Binder design against a bacterial PAAR domain-containing protein

The site on this PAAR domain-containing protein posed a problem of mixed chemistry. Its loops set valines and a phenylalanine among acidic and basic side chains, so a binder had to cover nonpolar surface while accommodating both signs of charge. Every structure and binding outcome described here was computed, and none was measured.

Target sequence: MPGIARTSTDAAQGIITGPGSRTVRANNKKVSIERDNVAGHGDSPHSAPRLTSNYSNSVFADGKKVAKSGTVATCGHTVSPGSSDVKVP

Starting minibinder, 89 residues: SLELKVVRVRSDGFYIAKLTGPSKEKEVALLFSRESVKNVERVIEEYVKGMLENYEEIKEVLGFNLSREEFEEALREAIEEVIEEFKEQ

Backbone model:
Amino acid sequence: MPGIARTSTDAAQGIITGPGSRTVRANNKKVSIERDNVAGHGDSPHSAPRLTSNYSNSVFADGKKVAKSGTVATCGHTVSPGSSDVKVP
Amino acid sequence: SLELKVVRVRSDGFYIAKLTGPSKEKEVALLFSRESVKNVERVIEEYVKGMLENYEEIKEVLGFNLSREEFEEALREAIEEVIEEFKEQ
């Protein structure tokens, strides 16, 4: 089961910058949610990526699906590693 | 027909509440924290907005027959009750 994605910690090549969940943290980092920004890591489409698909289907924070290991960014990279102890479907 | 119950409080400070429909066979998790009680109305509006954006998927998963309006009303009431429970802890 994938680990929950965390801002300032997990990456789709570029680190997830947020904004993340306003209210919920995992491992003392804001939980990453739908459409979070990903740090630029090259030329377009890698210059300003956002999370876009393969979120959790069943876990929500602030009314948004949470991101997880394997969530896809618009650049095509996938989020890793995710939390080692907070797992989501 | 919708029920929301707190099922777990994690040591890293967030609450897991499970939303179930009439069959109680499937569930979705809504995450909250102590920050959620600081602005209850904002938390409710964020959840209502986000879950209505996913209404058809949630309806299929949970197996309820509520209209969008009925779902919104039920969700508001359920979240209010859960947040009030957090305040008492």

In the starting model, the binder's third strand made backbone hydrogen bonds to target S58 and F60, while its second helix lay across target R22 and F60 through G63. A script chose the edits. Each mutant was built on, and compared with, the best design so far, called the baseline.

1. Taken together, F14Y+A29L+E35D+N54I appeared to strongly disfavor binding in the prediction. No reliable pose emerged. On the binder, F14 had rested against target V24 and V86, A29 had paired with the backbone of target S58 and F60, E35 had touched target T23, and N54 had been peripheral. The larger leucine may have crowded the strand pairing, but no edit was isolated.

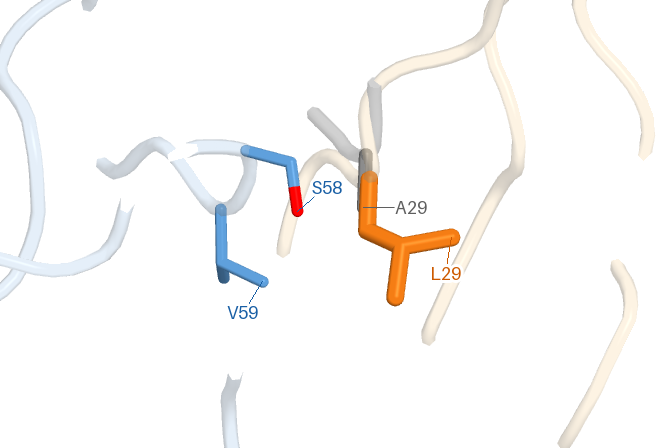
A29L near target S58 and V59, with the old side chain gray, the new one orange and target residues blue. Throughout, dashed lines are the polar contacts of just the one model drawn; a bond that most other predictions lack is treated as absent in the text.

2. In simulations of the complex, L31F+F32R+E46T was predicted to bind far less favorably than the baseline. The binder could not be placed with confidence. Its L31 had nestled among target V24, V59 and A61, where a rigid ring might fit poorly. Threonine also removed the salt bridge from binder E46 to target R22, and arginine put a charge where binder F32 had grazed target V24.

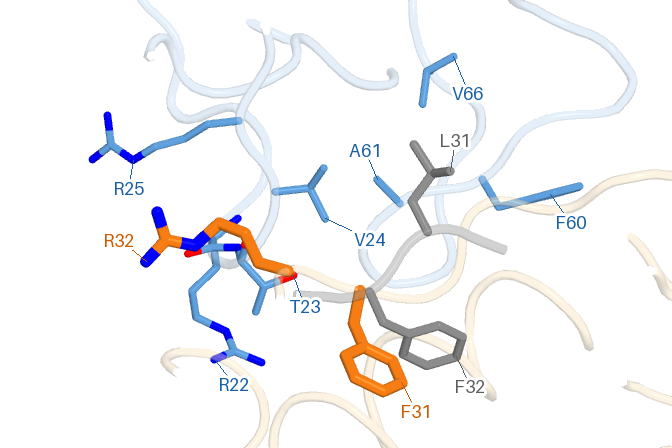
L31F and F32R, laid onto the earlier pose, with target R22 through R25, F60, A61 and V66.

3. What F32Y+E46A+I58V did was sharply reduce predicted binding. Again there was no dependable pose. Binder F32 and I58 had only brushed the target, whereas alanine at 46 could not pair with target R22. That lost charge was a plausible cause, though the other edits could have disturbed the binder's own packing.

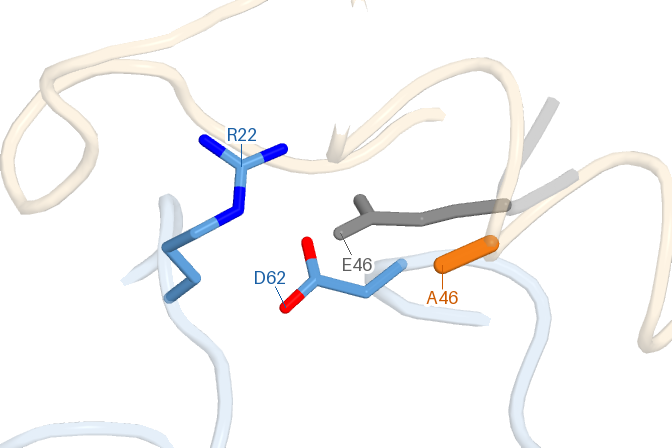
E46A, laid onto the earlier pose, with target R22 and D62.

4. As a set, E27D+M51F+N54Y+V61K appeared to favor binding in the model, and it became the baseline. Three of the edits lay on the second helix. There, F51 kept methionine's contact with target F60 and added G63, while Y54 reached far enough to hydrogen-bond to target R35. Binder K61 lay against target F60 and bonded to the backbone of target N57, where valine had made no lasting contact. Binder D27 stayed clear of the target. Longer reach from the helix probably helped, but the credit could not be divided.

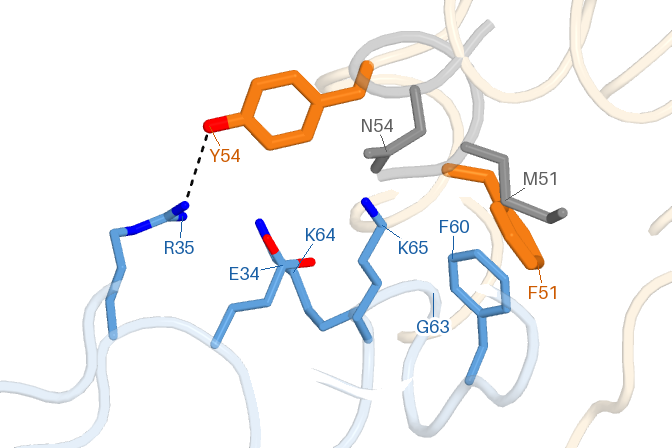
M51F and N54Y with target E34, R35, F60 and G63 through K65.

5. The F51H mutant was computed to bind far less favorably than the baseline. This single edit left no trustworthy pose. Binder F51 had covered target F60 and G63, and methionine had also sat against F60. Histidine is aromatic but much more polar than either, which suggested that the position needed nonpolar character more than a ring.

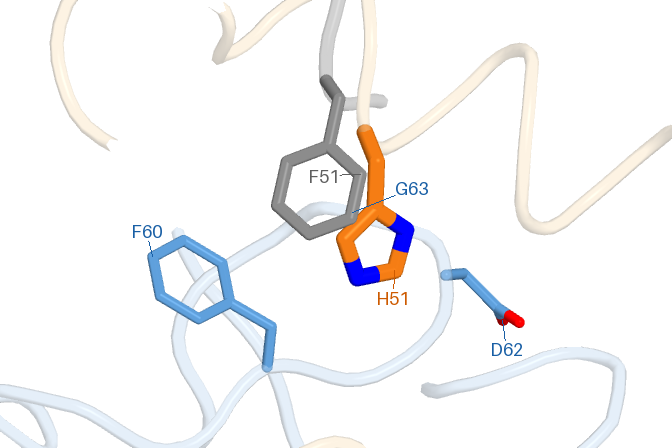
F51H with target F60, D62 and G63.

6. The effect of R42I+V43I+E46D was a large drop in predicted binding. Binder I42 removed a positive charge near target R22, and D46 formed a salt bridge with that arginine, both seemingly helpful changes. However, I43 only skimmed target T23, where valine had sat snugly, and binder Y47 lost its side-chain contact with target F60. Better charge pairing apparently did not make up for looser packing.

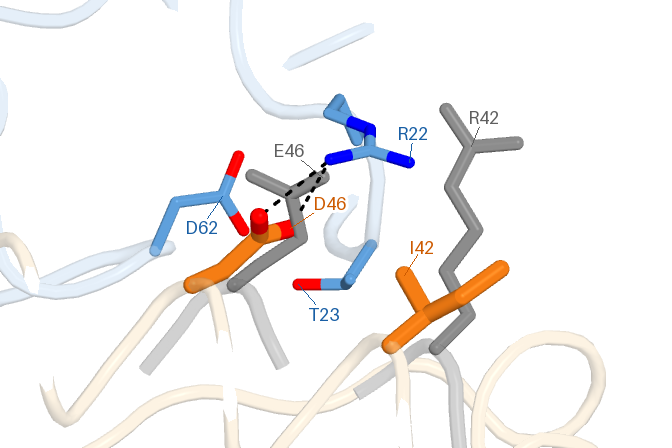
E46D and R42I with target R22, T23 and D62.

7. Taken on its own, A29K appeared to favor binding in the prediction, and it was carried forward. Like alanine, the lysine on the binder's third strand paired with the backbone of target S58 and F60 and touched target V59. It gained no salt bridge, and binder S36 lost a hydrogen bond to target T23, so the contacts did not explain the improvement.

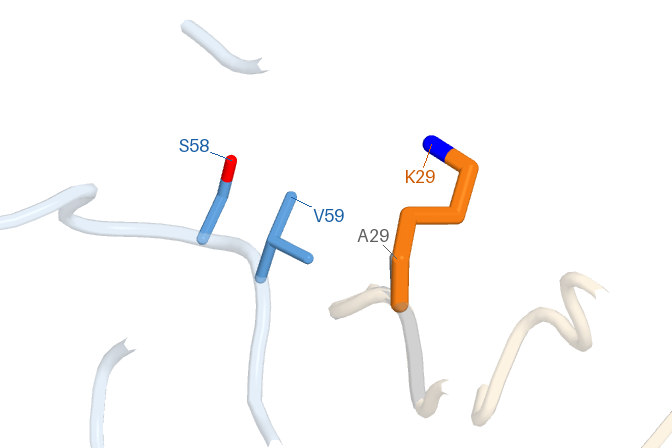
A29K with target S58 and V59.

8. In the simulated complex, D12E+V43T+F51M was predicted to bind more favorably than the baseline, and it became the new one. In a binder loop, D12 had made no lasting contact, but the longer glutamate hydrogen-bonded to both the side chain and backbone of target N27, despite the nearby negative charge of target D85. Binder T43 exchanged valine's contact with target T23 for a hydrogen bond to target R22, and the restored M51 still lay against target F60. The new polar contacts may have outweighed the loss of the salt bridge between binder R10 and target D85.

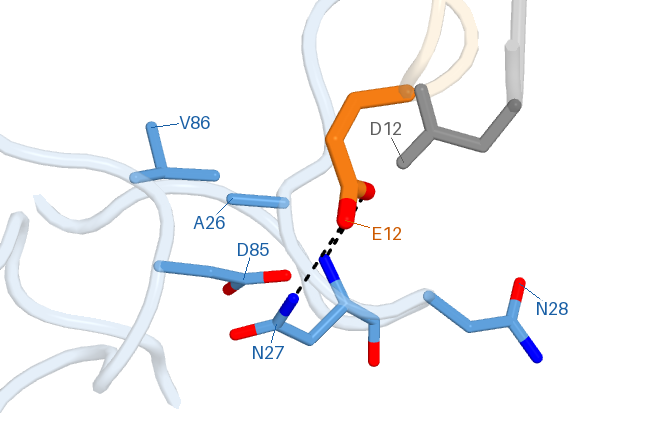
D12E with target A26, N27, N28, D85 and V86.

9. What E46R did was reduce predicted binding. Binder E46 sat between target R22 and D62, attracted by the first and repelled by the second. Arginine still touched both, but it brought like charge to R22 and formed no salt bridge with D62. The bond from binder T43 to target R22 also disappeared. Of the two target charges, R22 seemed the one to complement.

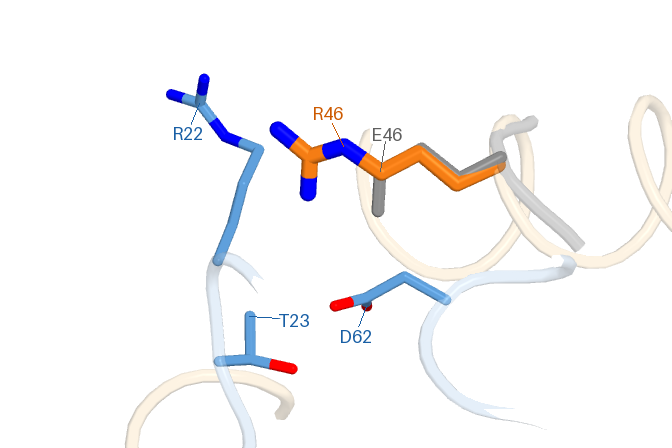
E46R with target R22, T23 and D62.

10. Together, S23D+T43V+E88S appeared to disfavor binding in the model. Binder positions 23 and 88 had no stable target contact before or after. Valine at 43 matched threonine's shape but lacked its hydroxyl, and the hydrogen bond to target R22 gave way to a glancing touch. That was the likeliest cause, although binder Y47 also lost contact with target D62.

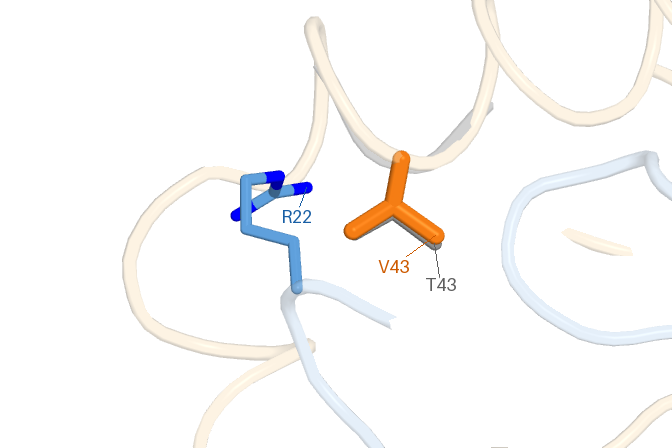
T43V with target R22.

11. From the simulations, E12D+L31F+S36M+M51H was expected to bind far less favorably than the baseline. No credible pose was found. Histidine at binder position 51 had already done this alone in an earlier design and may have sufficed here. The mutant also shortened the side chain reaching target N27, put a ring beside target V24 and V59, and enlarged binder S36 near target T23.

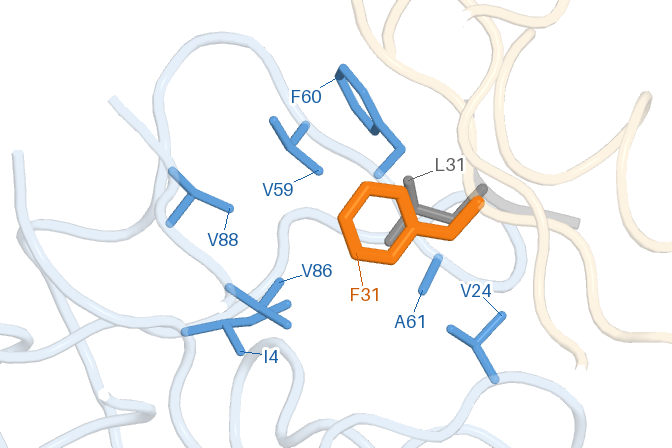
L31F with target I4, V24, V59, F60, A61, V86 and V88.

12. F14D+D27S+L31W+G50S cut predicted binding sharply. Binder W31 kept the backbone bond to target F60, but its side chain met target I4 and V24 instead of V24 and V59. Binder D14 replaced a ring against target V24 with a charge that hardly reached it, and nearby E12 lost its bonds to target N27. Binder S50 gained contact with target G63, and S27 made none. Disruption around the valines was a reasonable explanation.

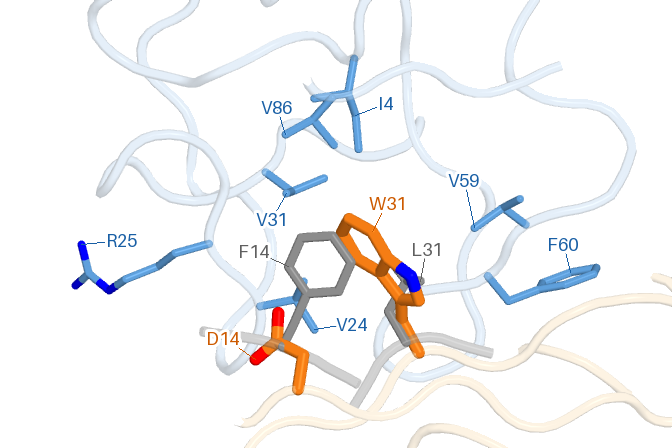
L31W and F14D with target I4, V24, R25, V31, V59, F60 and V86.

13. In combination, F14I+S33Y+Y47Q+I58M was predicted to strongly disfavor binding. Binder Y47 had stretched across target F60 through G63 and hydrogen-bonded to the F60 backbone. Glutamine retained only contact with D62, with a bond to the G63 backbone. Binder Y33 lay against target V24 and R25 but lost serine's bond to target T23, while I14 shifted from target V24 to A26 and V86. New contacts, including binder M58 against target F60, apparently could not replace the old ones.

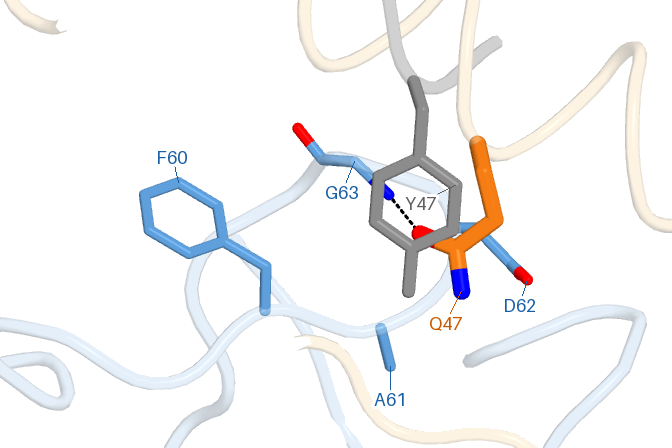
Y47Q with target F60 through G63.

14. The R10K+N39D+K49E mutant was computed to bind about as favorably as the baseline, which was retained. Binder positions 10 and 49 had no persistent target contact in either design, and D39 only grazed target R22. Changing charge at these outlying positions seemed to matter little.

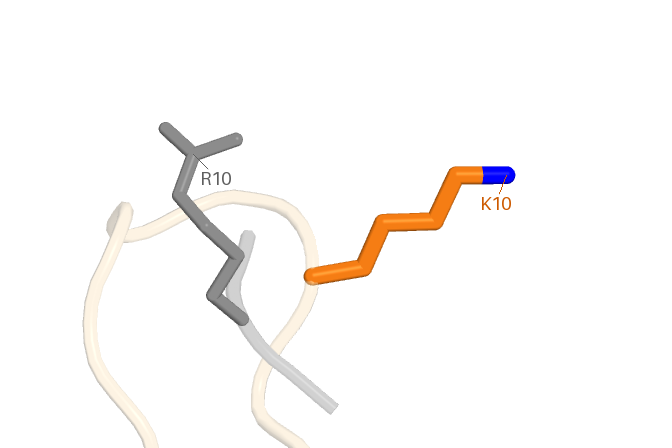
R10K, with no target residue close enough to be drawn.

15. What E12Q+F14V+V28S+F32I did was greatly reduce predicted binding. Binder Q12 removed the charge near target D85 but also lost glutamate's hydrogen bonds to target N27. Binder S28 kept contact with target F60 and lost S58, V14 still met target V24, and I32 was out of reach. The N27 bonds may have been worth more than relief from repulsion, though the smaller side chains could also have contributed.

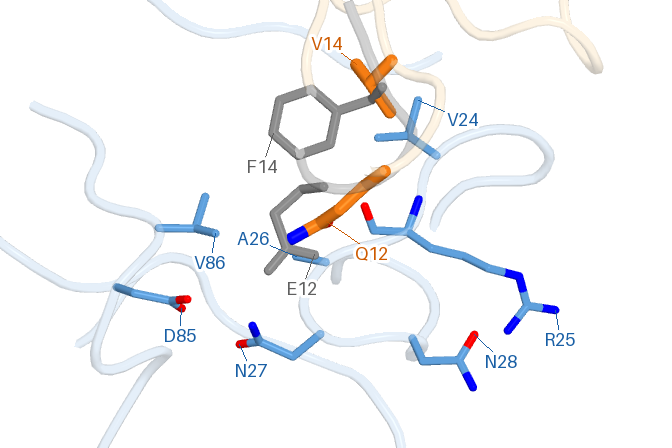
E12Q and F14V with target V24 through N28, D85 and V86.

16. Taken together, E12D+K29W+Y47M appeared in the model to strongly disfavor binding. Binder W29 preserved the strand pairing and added contact with target S58. However, D12 no longer reached target N27, and M47 held only target D62 from tyrosine's broad footprint. These two losses were the more evident explanation, and the returning salt bridge from binder R10 to target D85 did not offset them.

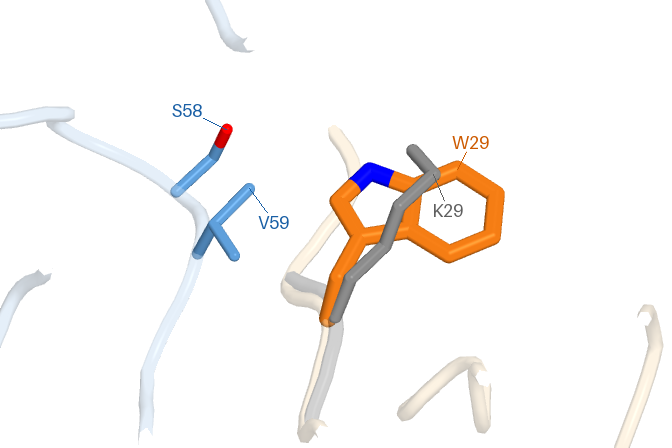
K29W with target S58 and V59.

17. In simulations, K29L+L31T+S33M was predicted to bind far less favorably than the baseline. The pose became too uncertain to interpret. All three edits lay in or just after the binder's pairing strand. Threonine offered less nonpolar surface to target V24 and V59, and methionine lacked serine's hydroxyl for bonding to target T23. Leucine at 29 again accompanied a lost pose, without having been tested alone.

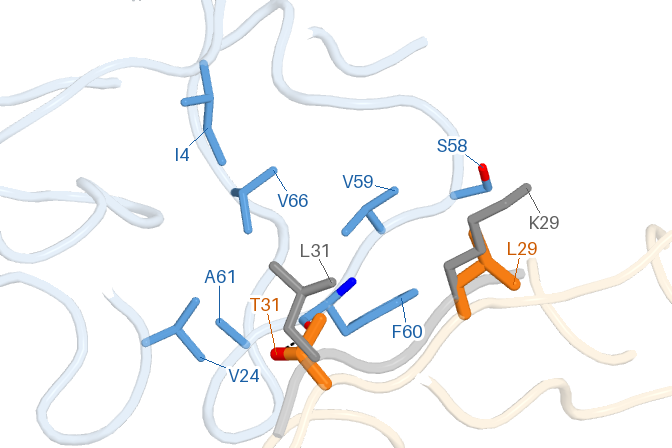
L31T and K29L with target I4, V24, S58 through A61 and V66.

18. Y47V reduced predicted binding. On the binder's second helix, valine touched only target D62, giving up tyrosine's contacts with F60, A61 and G63 and its bond to the F60 backbone. Binder E46 also slipped off target D62. This isolated edit suggested that tyrosine's reach and hydroxyl suited the loop, consistent with the reduced footprints of glutamine and methionine.

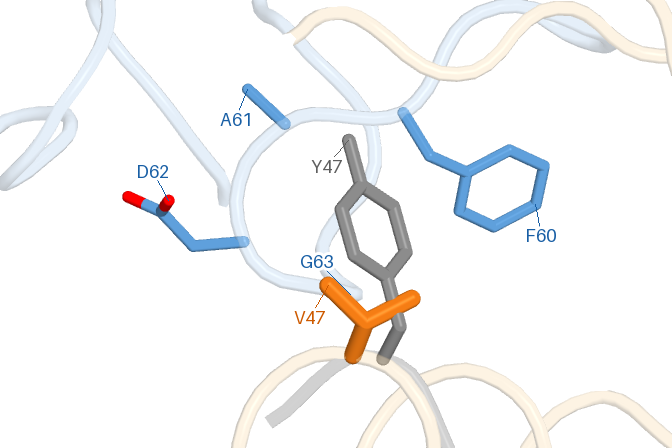
Y47V with target F60 through G63.

The best design was mutant 8, which differed from the start by D12E+E27D+A29K+V43T+N54Y+V61K. Its modelled interface was confident, and it was predicted to bind far better than the starting design.

Final sequence: SLELKVVRVRSEGFYIAKLTGPSKEKDVKLLFSRESVKNVERTIEEYVKGMLEYYEEIKEKLGFNLSREEFEEALREAIEEVIEEFKEQ

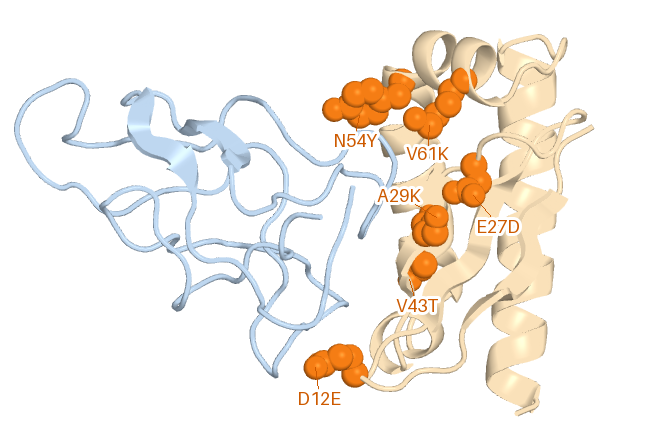
The final complex, with the target pale blue, the binder pale orange and side chains that differ from the start as orange spheres.

The predictions favored a binder strand paired with the backbone of target S58 and F60 through positions 29 and 31, with lysine preferred to alanine at 29. Binder L31 and F14 covered the target's V24 region, and V28 lay against target S58 and F60. Both larger and smaller replacements for L31 fared badly, though always alongside other edits. On the helix, single edits supported tyrosine at 47, spanning target F60 through G63, and a nonpolar side chain at 51, where methionine and phenylalanine both served.

Around that core, the models favored binder E46 and T43 facing target R22, and a glutamate at 12 long enough to reach target N27. Binder S33 bonded to target T23, Y54 to target E34, and E57 paired with target K65, although none of these was tested alone. The clearest things to avoid were histidine at binder position 51, arginine at 46 and a short side chain such as valine at 47.